Biochemist: A tryptophan on one of the target's strands stands out at this site, beside a stretch of aliphatic side chains. The target is dTDP-4-dehydrorhamnose 3,5-epimerase from Bacillota, and the design is a 63-residue minibinder.

Target: MGQLKVQTTKLQDVKIITPAVFGDQRGFFEETYSDRDFKEAGIDFNFIQDNQSLSSRAGVLRGLHFQRGKAAQTKLIRVVTGAVLDVIVDVRKGSPTYKQWEGYILSASNHRQLLVPRGFAHGFLTLTDNVNFLYKVDNYYDAEADGGFSFKTPELNIDWPIEFDKAITSEKDAAQPTFTEFEKDNPFVYGEI

Starting binder: MEIDLDFDDLDEEIKEAIKELKKAKEFEDVRKFLLKLADSDYVFVFGDDSKSFPKKIKIIKEK

Computed backbone of the complex, before any changes:
Amino acid sequence: MGQLKVQTTKLQDVKIITPAVFGDQRGFFEETYSDRDFKEAGIDFNFIQDNQSLSSRAGVLRGLHFQRGKAAQTKLIRVVTGAVLDVIVDVRKGSPTYKQWEGYILSASNHRQLLVPRGFAHGFLTLTDNVNFLYKVDNYYDAEADGGFSFKTPELNIDWPIEFDKAITSEKDAAQPTFTEFEKDNPFVYGEI
Amino acid sequence: MEIDLDFDDLDEEIKEAIKELKKAKEFEDVRKFLLKLADSDYVFVFGDDSKSFPKKIKIIKEK
Repeated sequence: MGQLKVQTTKLQDVKIITPAVFGDQRGFFEETYSDRDFKEAGIDFNFIQDNQSLSSRAGVLRGLHFQRGKAAQTKLIRVVTGAVLDVIVDVRKGSPTYKQWEGYILSASNHRQLLVPRGFAHGFLTLTDNVNFLYKVDNYYDAEADGGFSFKTPELNIDWPIEFDKAITSEKDAAQPTFTEFEKDNPFVYGEI
Repeated sequence: MEIDLDFDDLDEEIKEAIKELKKAKEFEDVRKFLLKLADSDYVFVFGDDSKSFPKKIKIIKEK
């Protein structure tokens, strides 16, 4: 159909992906996932589950999340309605970018997808009402492997563009441990995932 | 503001949005300008080498 545009960042193995979009007076068409095209672009994961969340208001903040061990997940993320600031943190011990974060604007209008490798913590802040946030994963939910750390963690100084008391969060996300507490039992090792 | 690309090469509308984003303090204003950047031809990457948002924006020009 069309070639993927794939861009890299300083966070190794992270990719920003823009499929070809074909528009006319009716709207647009895009192949949001094509196993052949993604493999040809070097994105070769066995995505086995698609997830969706709806966040009804701007200012919803979810994260930061991961799954540990054998249940670790690669995520391929896109936004179907609205826009988010998507934030990831490299938690792979020994990585040249360990503890570094990046943020990306993903929206329905820019058609950008984010590939988040195993060993990254993930979260997002909604910039619009009614965000439909969709992602593919290569591993199922595992409650015993579920983990995270605070989006407010002082060690990382993540520049969220919202005052913390105005962010709409779950109780669980508001009460996550600090990065320092997570680090005591961090199972992610760069090069072993 | 620091960027990976030369700021002077950006479209004038994008330069203005970045200037306004730098001034904005409240989430309601910041998200307005982030949305304008999201609709542009540029890919913006925000990073941990900034001391305050949005001091440092890495821009990957989309062609």

How do they meet?

Structural biologist: The binder's second helix lies across target Ile105, Leu127 and Pro161, while its first strand pairs with the target at Gly103. All structures and binding changes here come from prediction rather than experiment.

Biochemist: What does D48P+K55R do to the binder?

Structural biologist: It is predicted to be neutral, so the parent sequence stays. Both positions are in loops. Pro48 still touches target Trp101 but gives up the aspartate's salt bridge to Lys10, which seems dispensable. Neither lysine nor arginine at 55 finds a steady partner.

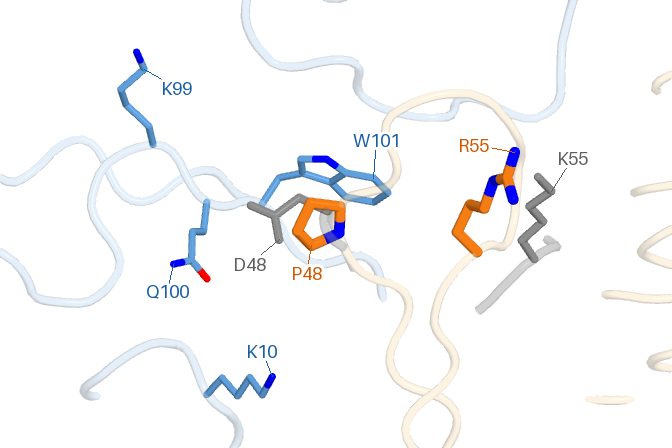
D48P+K55R near target Lys10 and Trp101, with old side chains gray, new ones orange and target residues blue. Dashes in these pictures mark polar contacts in a single prediction; a bond that most other predictions lack is treated as absent in the text.

Biochemist: And F44D+E62L?

Structural biologist: Predicted affinity is much lower, and the pose shifts. In the binder's tail, Leu62 trades a salt bridge with target Arg112 for packing on Gln7 and Ile16. Strand position 44 hardly touches the target either way, so replacing its ring with a charge may disturb the binder's own fold.

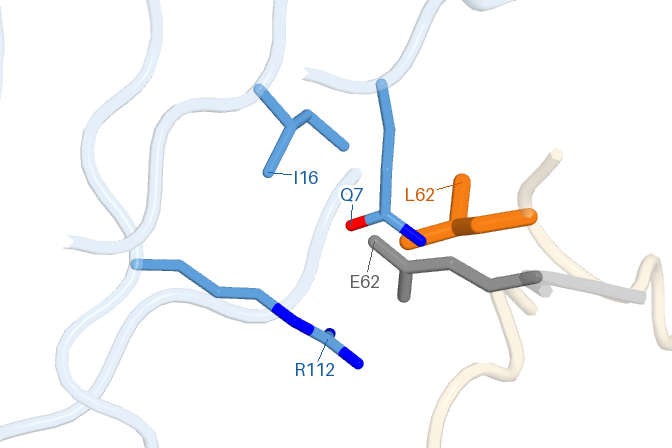
E62L with target Gln7, Ile16 and Arg112, the old binder overlaid on the new pose.

Biochemist: What about F27M+Y42K?

Structural biologist: The calculation disfavors it. Helix residue Phe27 nestles against target Ala58, Gly59, Leu125 and Ile162, whereas flexible methionine moves toward Pro161 and Glu163. Loop position 42 keeps its backbone hydrogen bond to target Arg112, making the missing ring at 27 the likelier cause.

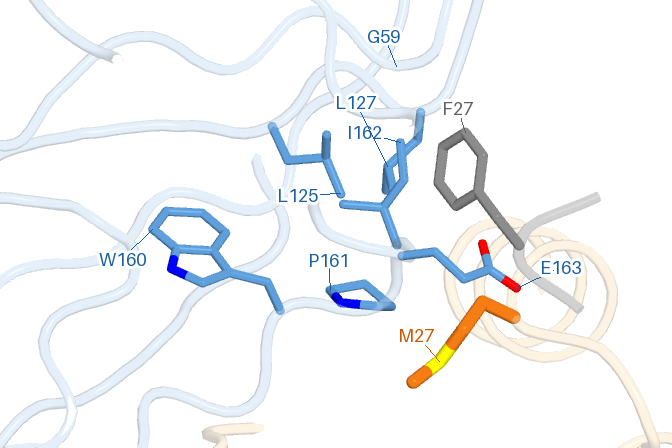
F27M among target Gly59, Leu125, Pro161 and Ile162.

Biochemist: How does Y42F+F53E fare?

Structural biologist: Predicted affinity is about the same. Phe42 retains the backbone bond to target Arg112. Glu53, in a loop, abandons the ring's packing on target Asp159 and Pro161, apparently at little cost.

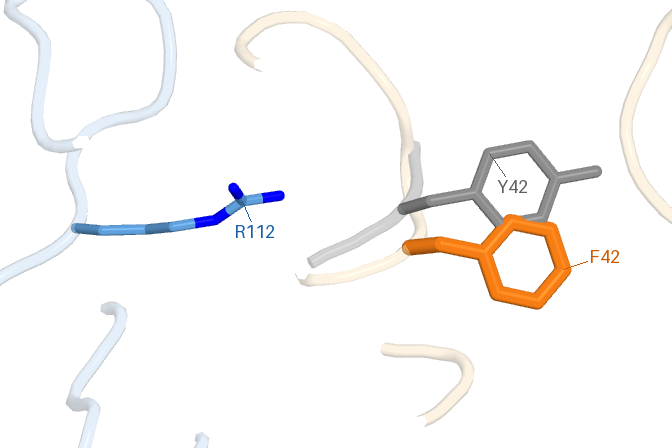
Y42F beside target Arg112.

Biochemist: And D39I+D49S?

Structural biologist: That brings a large predicted loss, with no reliable pose. In the parent sequence, helix residue Asp39 hydrogen-bonds to target Ser109, and loop residue Asp49 only grazes Lys10. Such modest contacts don't explain the size of the drop.

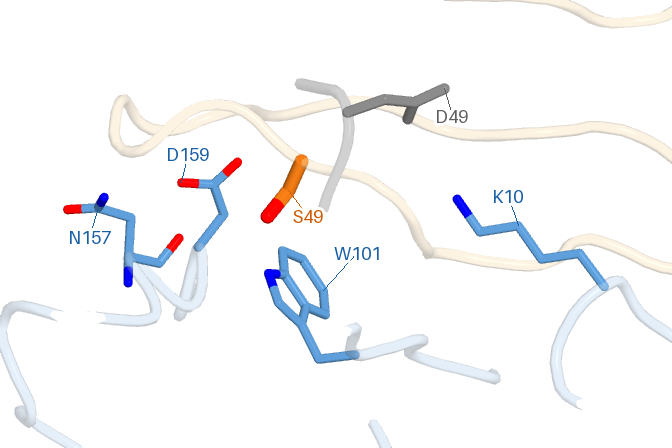
D49S overlaid on the parent pose, near target Lys10 and Trp101.

Biochemist: What happens with F27I+F46L+E62H?

Structural biologist: This mutant is strongly disfavored by the calculation. Ile27 fails to reach target Ala58, Gly59 and Leu125. On the strand, Leu46 keeps the pairing with target Gly103 and packing on Leu85, but loses Ile105. His62 swaps the salt bridge with target Arg112 for contact with Gln7. The blame can't be divided.

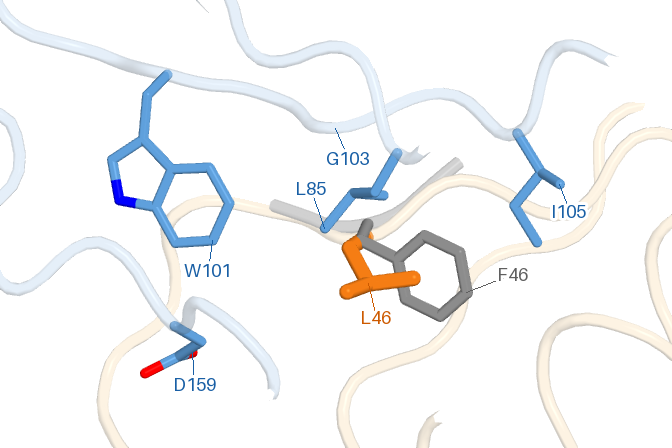
F46L with target Leu85, Gly103 and Ile105.

Biochemist: And V30N+V43I?

Structural biologist: There is a predicted gain, and this becomes the parent sequence. On the helix, Asn30 packs on target Pro161 as valine did, and its amide adds a hydrogen bond to that backbone. On the strand, the longer Ile43 keeps target Arg112 and reaches nonpolar Ile16. Either could be responsible.

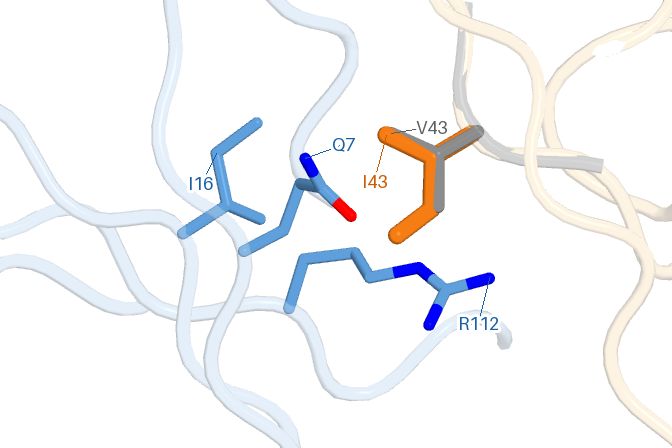
V43I with target Gln7, Ile16 and Arg112.

Biochemist: What about F27R+A38G+E62D?

Structural biologist: It is predicted to be highly deleterious, and no dependable pose emerges. Arginine would put a charge in Phe27's largely nonpolar pocket. Glycine removes the methyl group resting on target Ile105 and may loosen the helix, while Asp62 has less reach toward target Arg112.

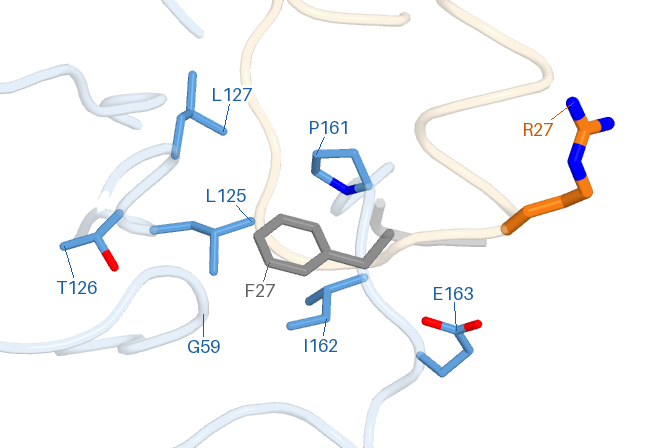
F27R overlaid on the parent pose, near target Gly59, Leu125 and Ile162.

Biochemist: And L34V+E62R?

Structural biologist: Predicted affinity falls sharply, and the binder can't be placed with confidence. Leu34 spans target Leu127 and Pro161, whereas valine is shorter and less suited to a helix. Arg62 would bring a like charge toward target Arg112. Both are plausible causes.

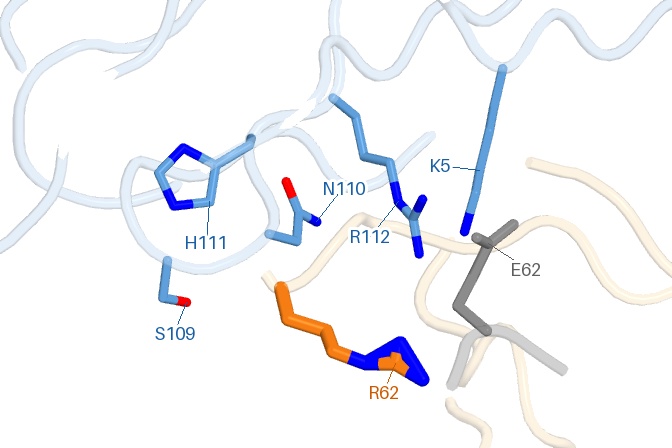
E62R overlaid on the parent pose, near target Lys5 and Arg112.

Biochemist: How about Y42W+I60A+E62D?

Structural biologist: The calculation finds little difference. Trp42 bonds to target Arg112 through its backbone. On the second strand, Ala60 loses isoleucine's packing on target Gln7, and Asp62 drops the salt bridge. So Asp62 seems tolerable, which points to F27R or A38G in the earlier mutant.

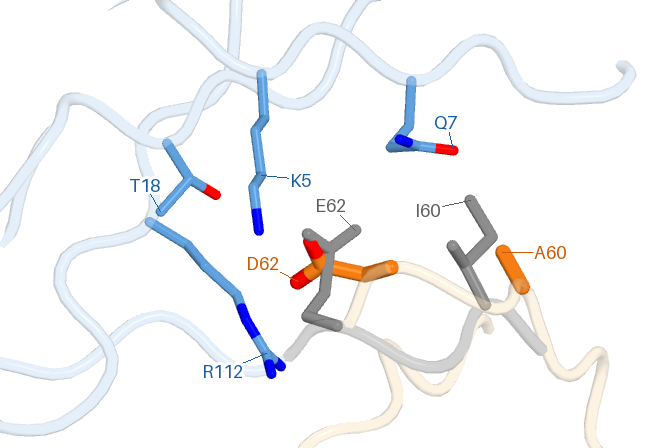
E62D and I60A near target Lys5, Gln7 and Arg112, the old binder overlaid on the new pose.

Biochemist: And E26T+G47E+K55R?

Structural biologist: That is predicted to be beneficial, and is carried forward as the parent sequence. Thr26, just before the helix, removes a negative charge near target Glu163. Arg55 now forms a salt bridge with target Asp159. Strand residue Glu47 sits near a like charge, target Glu102, yet neighboring Asp48 gains a backbone bond to target Trp101. K55R brought no gain alongside D48P, so it can't simply take the credit.

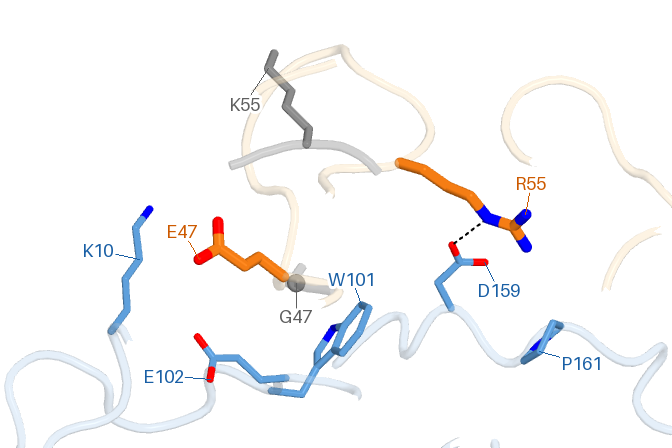
G47E and K55R with target Trp101, Glu102 and Asp159.

Biochemist: What does D11S+S40A+F46L do?

Structural biologist: Predicted affinity holds roughly level. Loop position 11 has no steady target contact, and Ala40, after the helix, makes a backbone bond to target Arg112. Leu46 again loses target Ile105 but keeps Leu85 and Gly103. The earlier loss involving F46L therefore probably owes more to F27I or E62H.

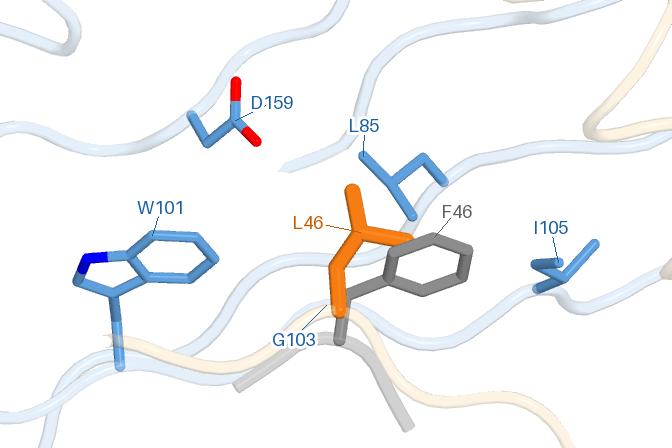
F46L near target Leu85, Trp101, Gly103 and Ile105.

Biochemist: And L35Q+I43D?

Structural biologist: It gives a predicted loss. On the helix, Gln35 keeps target Thr128 but loses leucine's packing on Leu127. Asp43 gains salt bridges to target Lys5 and Arg112 and a hydrogen bond to Gln7, while leaving Ile16. The polar contacts seem not to repay the lost nonpolar packing, perhaps because they compete with water.

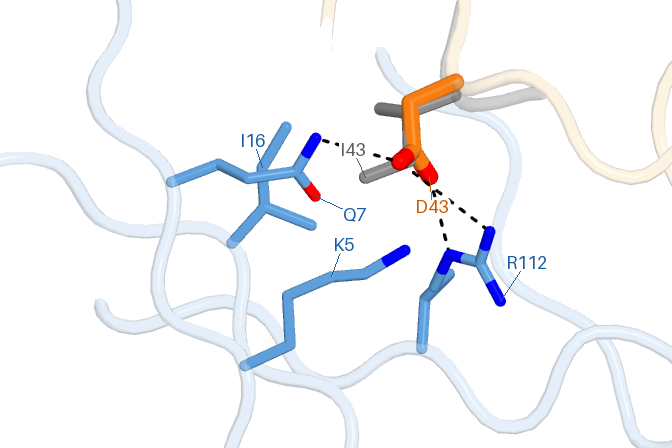
I43D with target Lys5, Gln7, Ile16 and Arg112.

Biochemist: What about S40A+D48P?

Structural biologist: That pair is predicted to be neutral. Position 40 only brushes target Arg112, before and after. Proline has no backbone NH or carboxylate, and Asp48's hydrogen bonds to target Trp101 disappear. Packing on the tryptophan remains and may suffice.

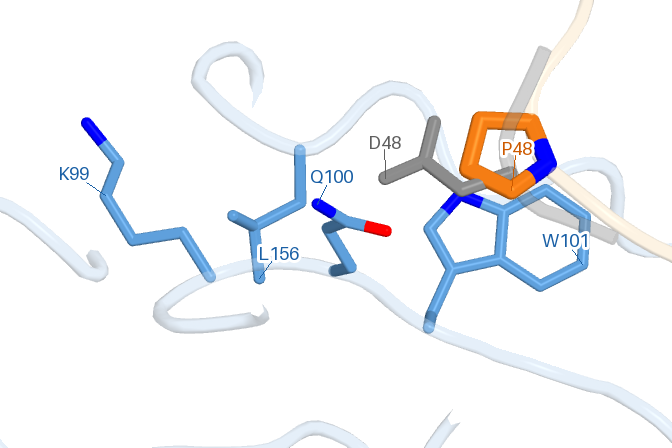
D48P beside target Gln100 and Trp101.

Biochemist: And D39K+V45A?

Structural biologist: The calculation neither favors nor disfavors it. Lys39 loses the hydrogen bond to target Ser109, so that bond alone is unlikely to explain the D39I+D49S result. Strand residue Ala45 no longer packs on target Glu102 but still meets Tyr104.

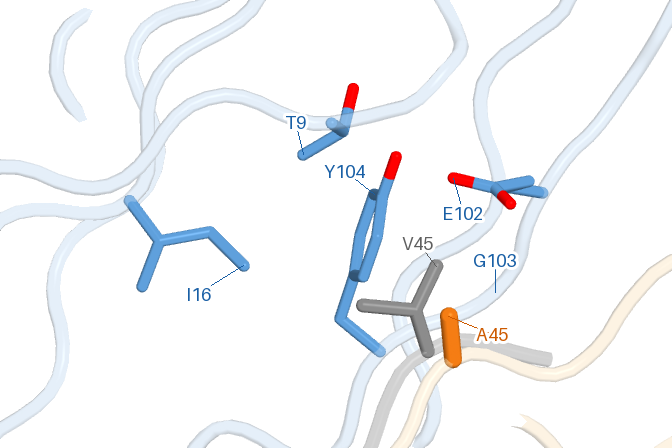
V45A with target Glu102 and Tyr104.

Biochemist: How does K25N+F46Q+R55D fare?

Structural biologist: Predicted affinity is far lower. Loop position 25 scarcely touches target Glu163 in either form. Polar Gln46 leaves target Leu85 and Ile105 for Trp101 and loses the pairing with Gly103, which leucine preserves. Asp55 forfeits the salt bridge to target Asp159. Either of those disruptions could contribute.

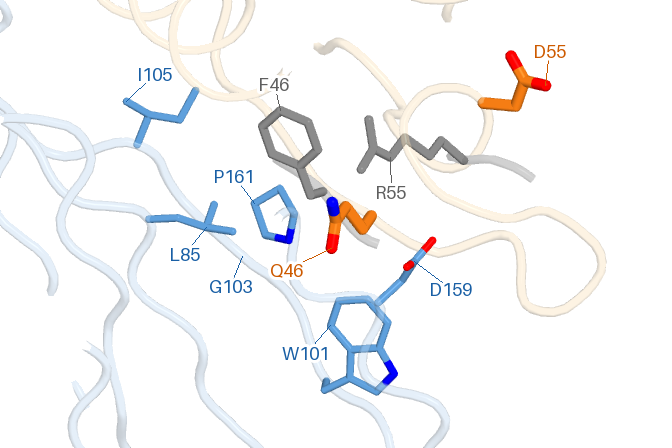
F46Q and R55D near target Leu85, Gly103, Ile105 and Asp159.

Biochemist: And M1E+Y42E?

Structural biologist: No real change is predicted. The binder's first residue has no lasting target contact. Glu42 bonds to target Arg112 through its backbone, as other residues there do, suggesting that the side chain matters little.

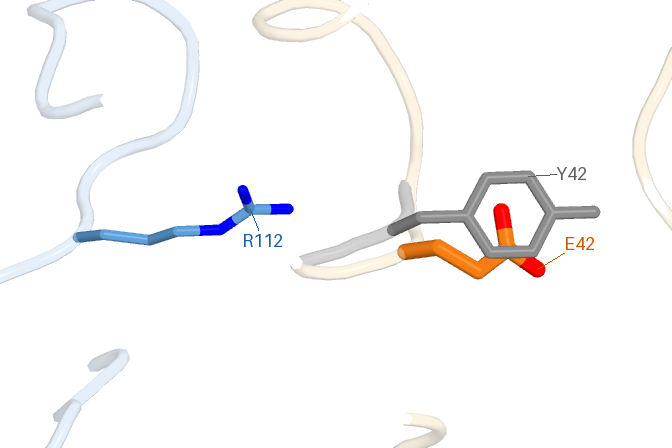
Y42E beside target Arg112.

Biochemist: Which design comes out best?

Structural biologist: The one carrying E26T+V30N+V43I+G47E+K55R. Its predicted affinity is higher than the starting binder's, and its interface is modelled with confidence, although Asn30 now keeps only its packing on target Pro161.

Final binder: MEIDLDFDDLDEEIKEAIKELKKAKTFEDNRKFLLKLADSDYIFVFEDDSKSFPRKIKIIKEK

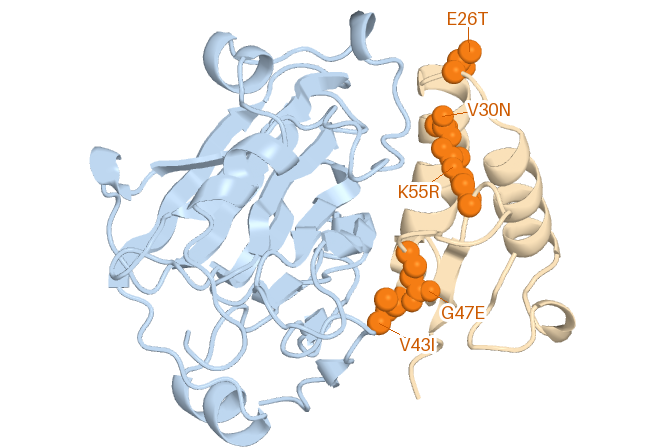
The final complex, with the target pale blue, the binder pale orange and side chains that differ from the start as orange spheres.

Biochemist: So what does this target want from a binder?

Structural biologist: The predictions favor a nonpolar helix face beside a paired strand, though every mutant combines substitutions, so individual roles are inferred. On the helix, they favor Phe27 against target Gly59 and Leu125, and leucines at 34 and 35 over target Leu127. On the strand, they favor Ile43 reaching target Ile16, and phenylalanine or leucine at 46, covering target Leu85 while pairing with Gly103.

At the edges, the favored combination has Asn30 on target Pro161, Arg55 by target Asp159 and no acidic residue at 26. Binder positions 40, 42, 45, 48, 53 and 60 appear tolerant. The predictions argue against replacing Phe27, shortening Leu34, putting polar residues at 35, 43, 44 or 46, or bringing a positive charge to 62, near target Arg112.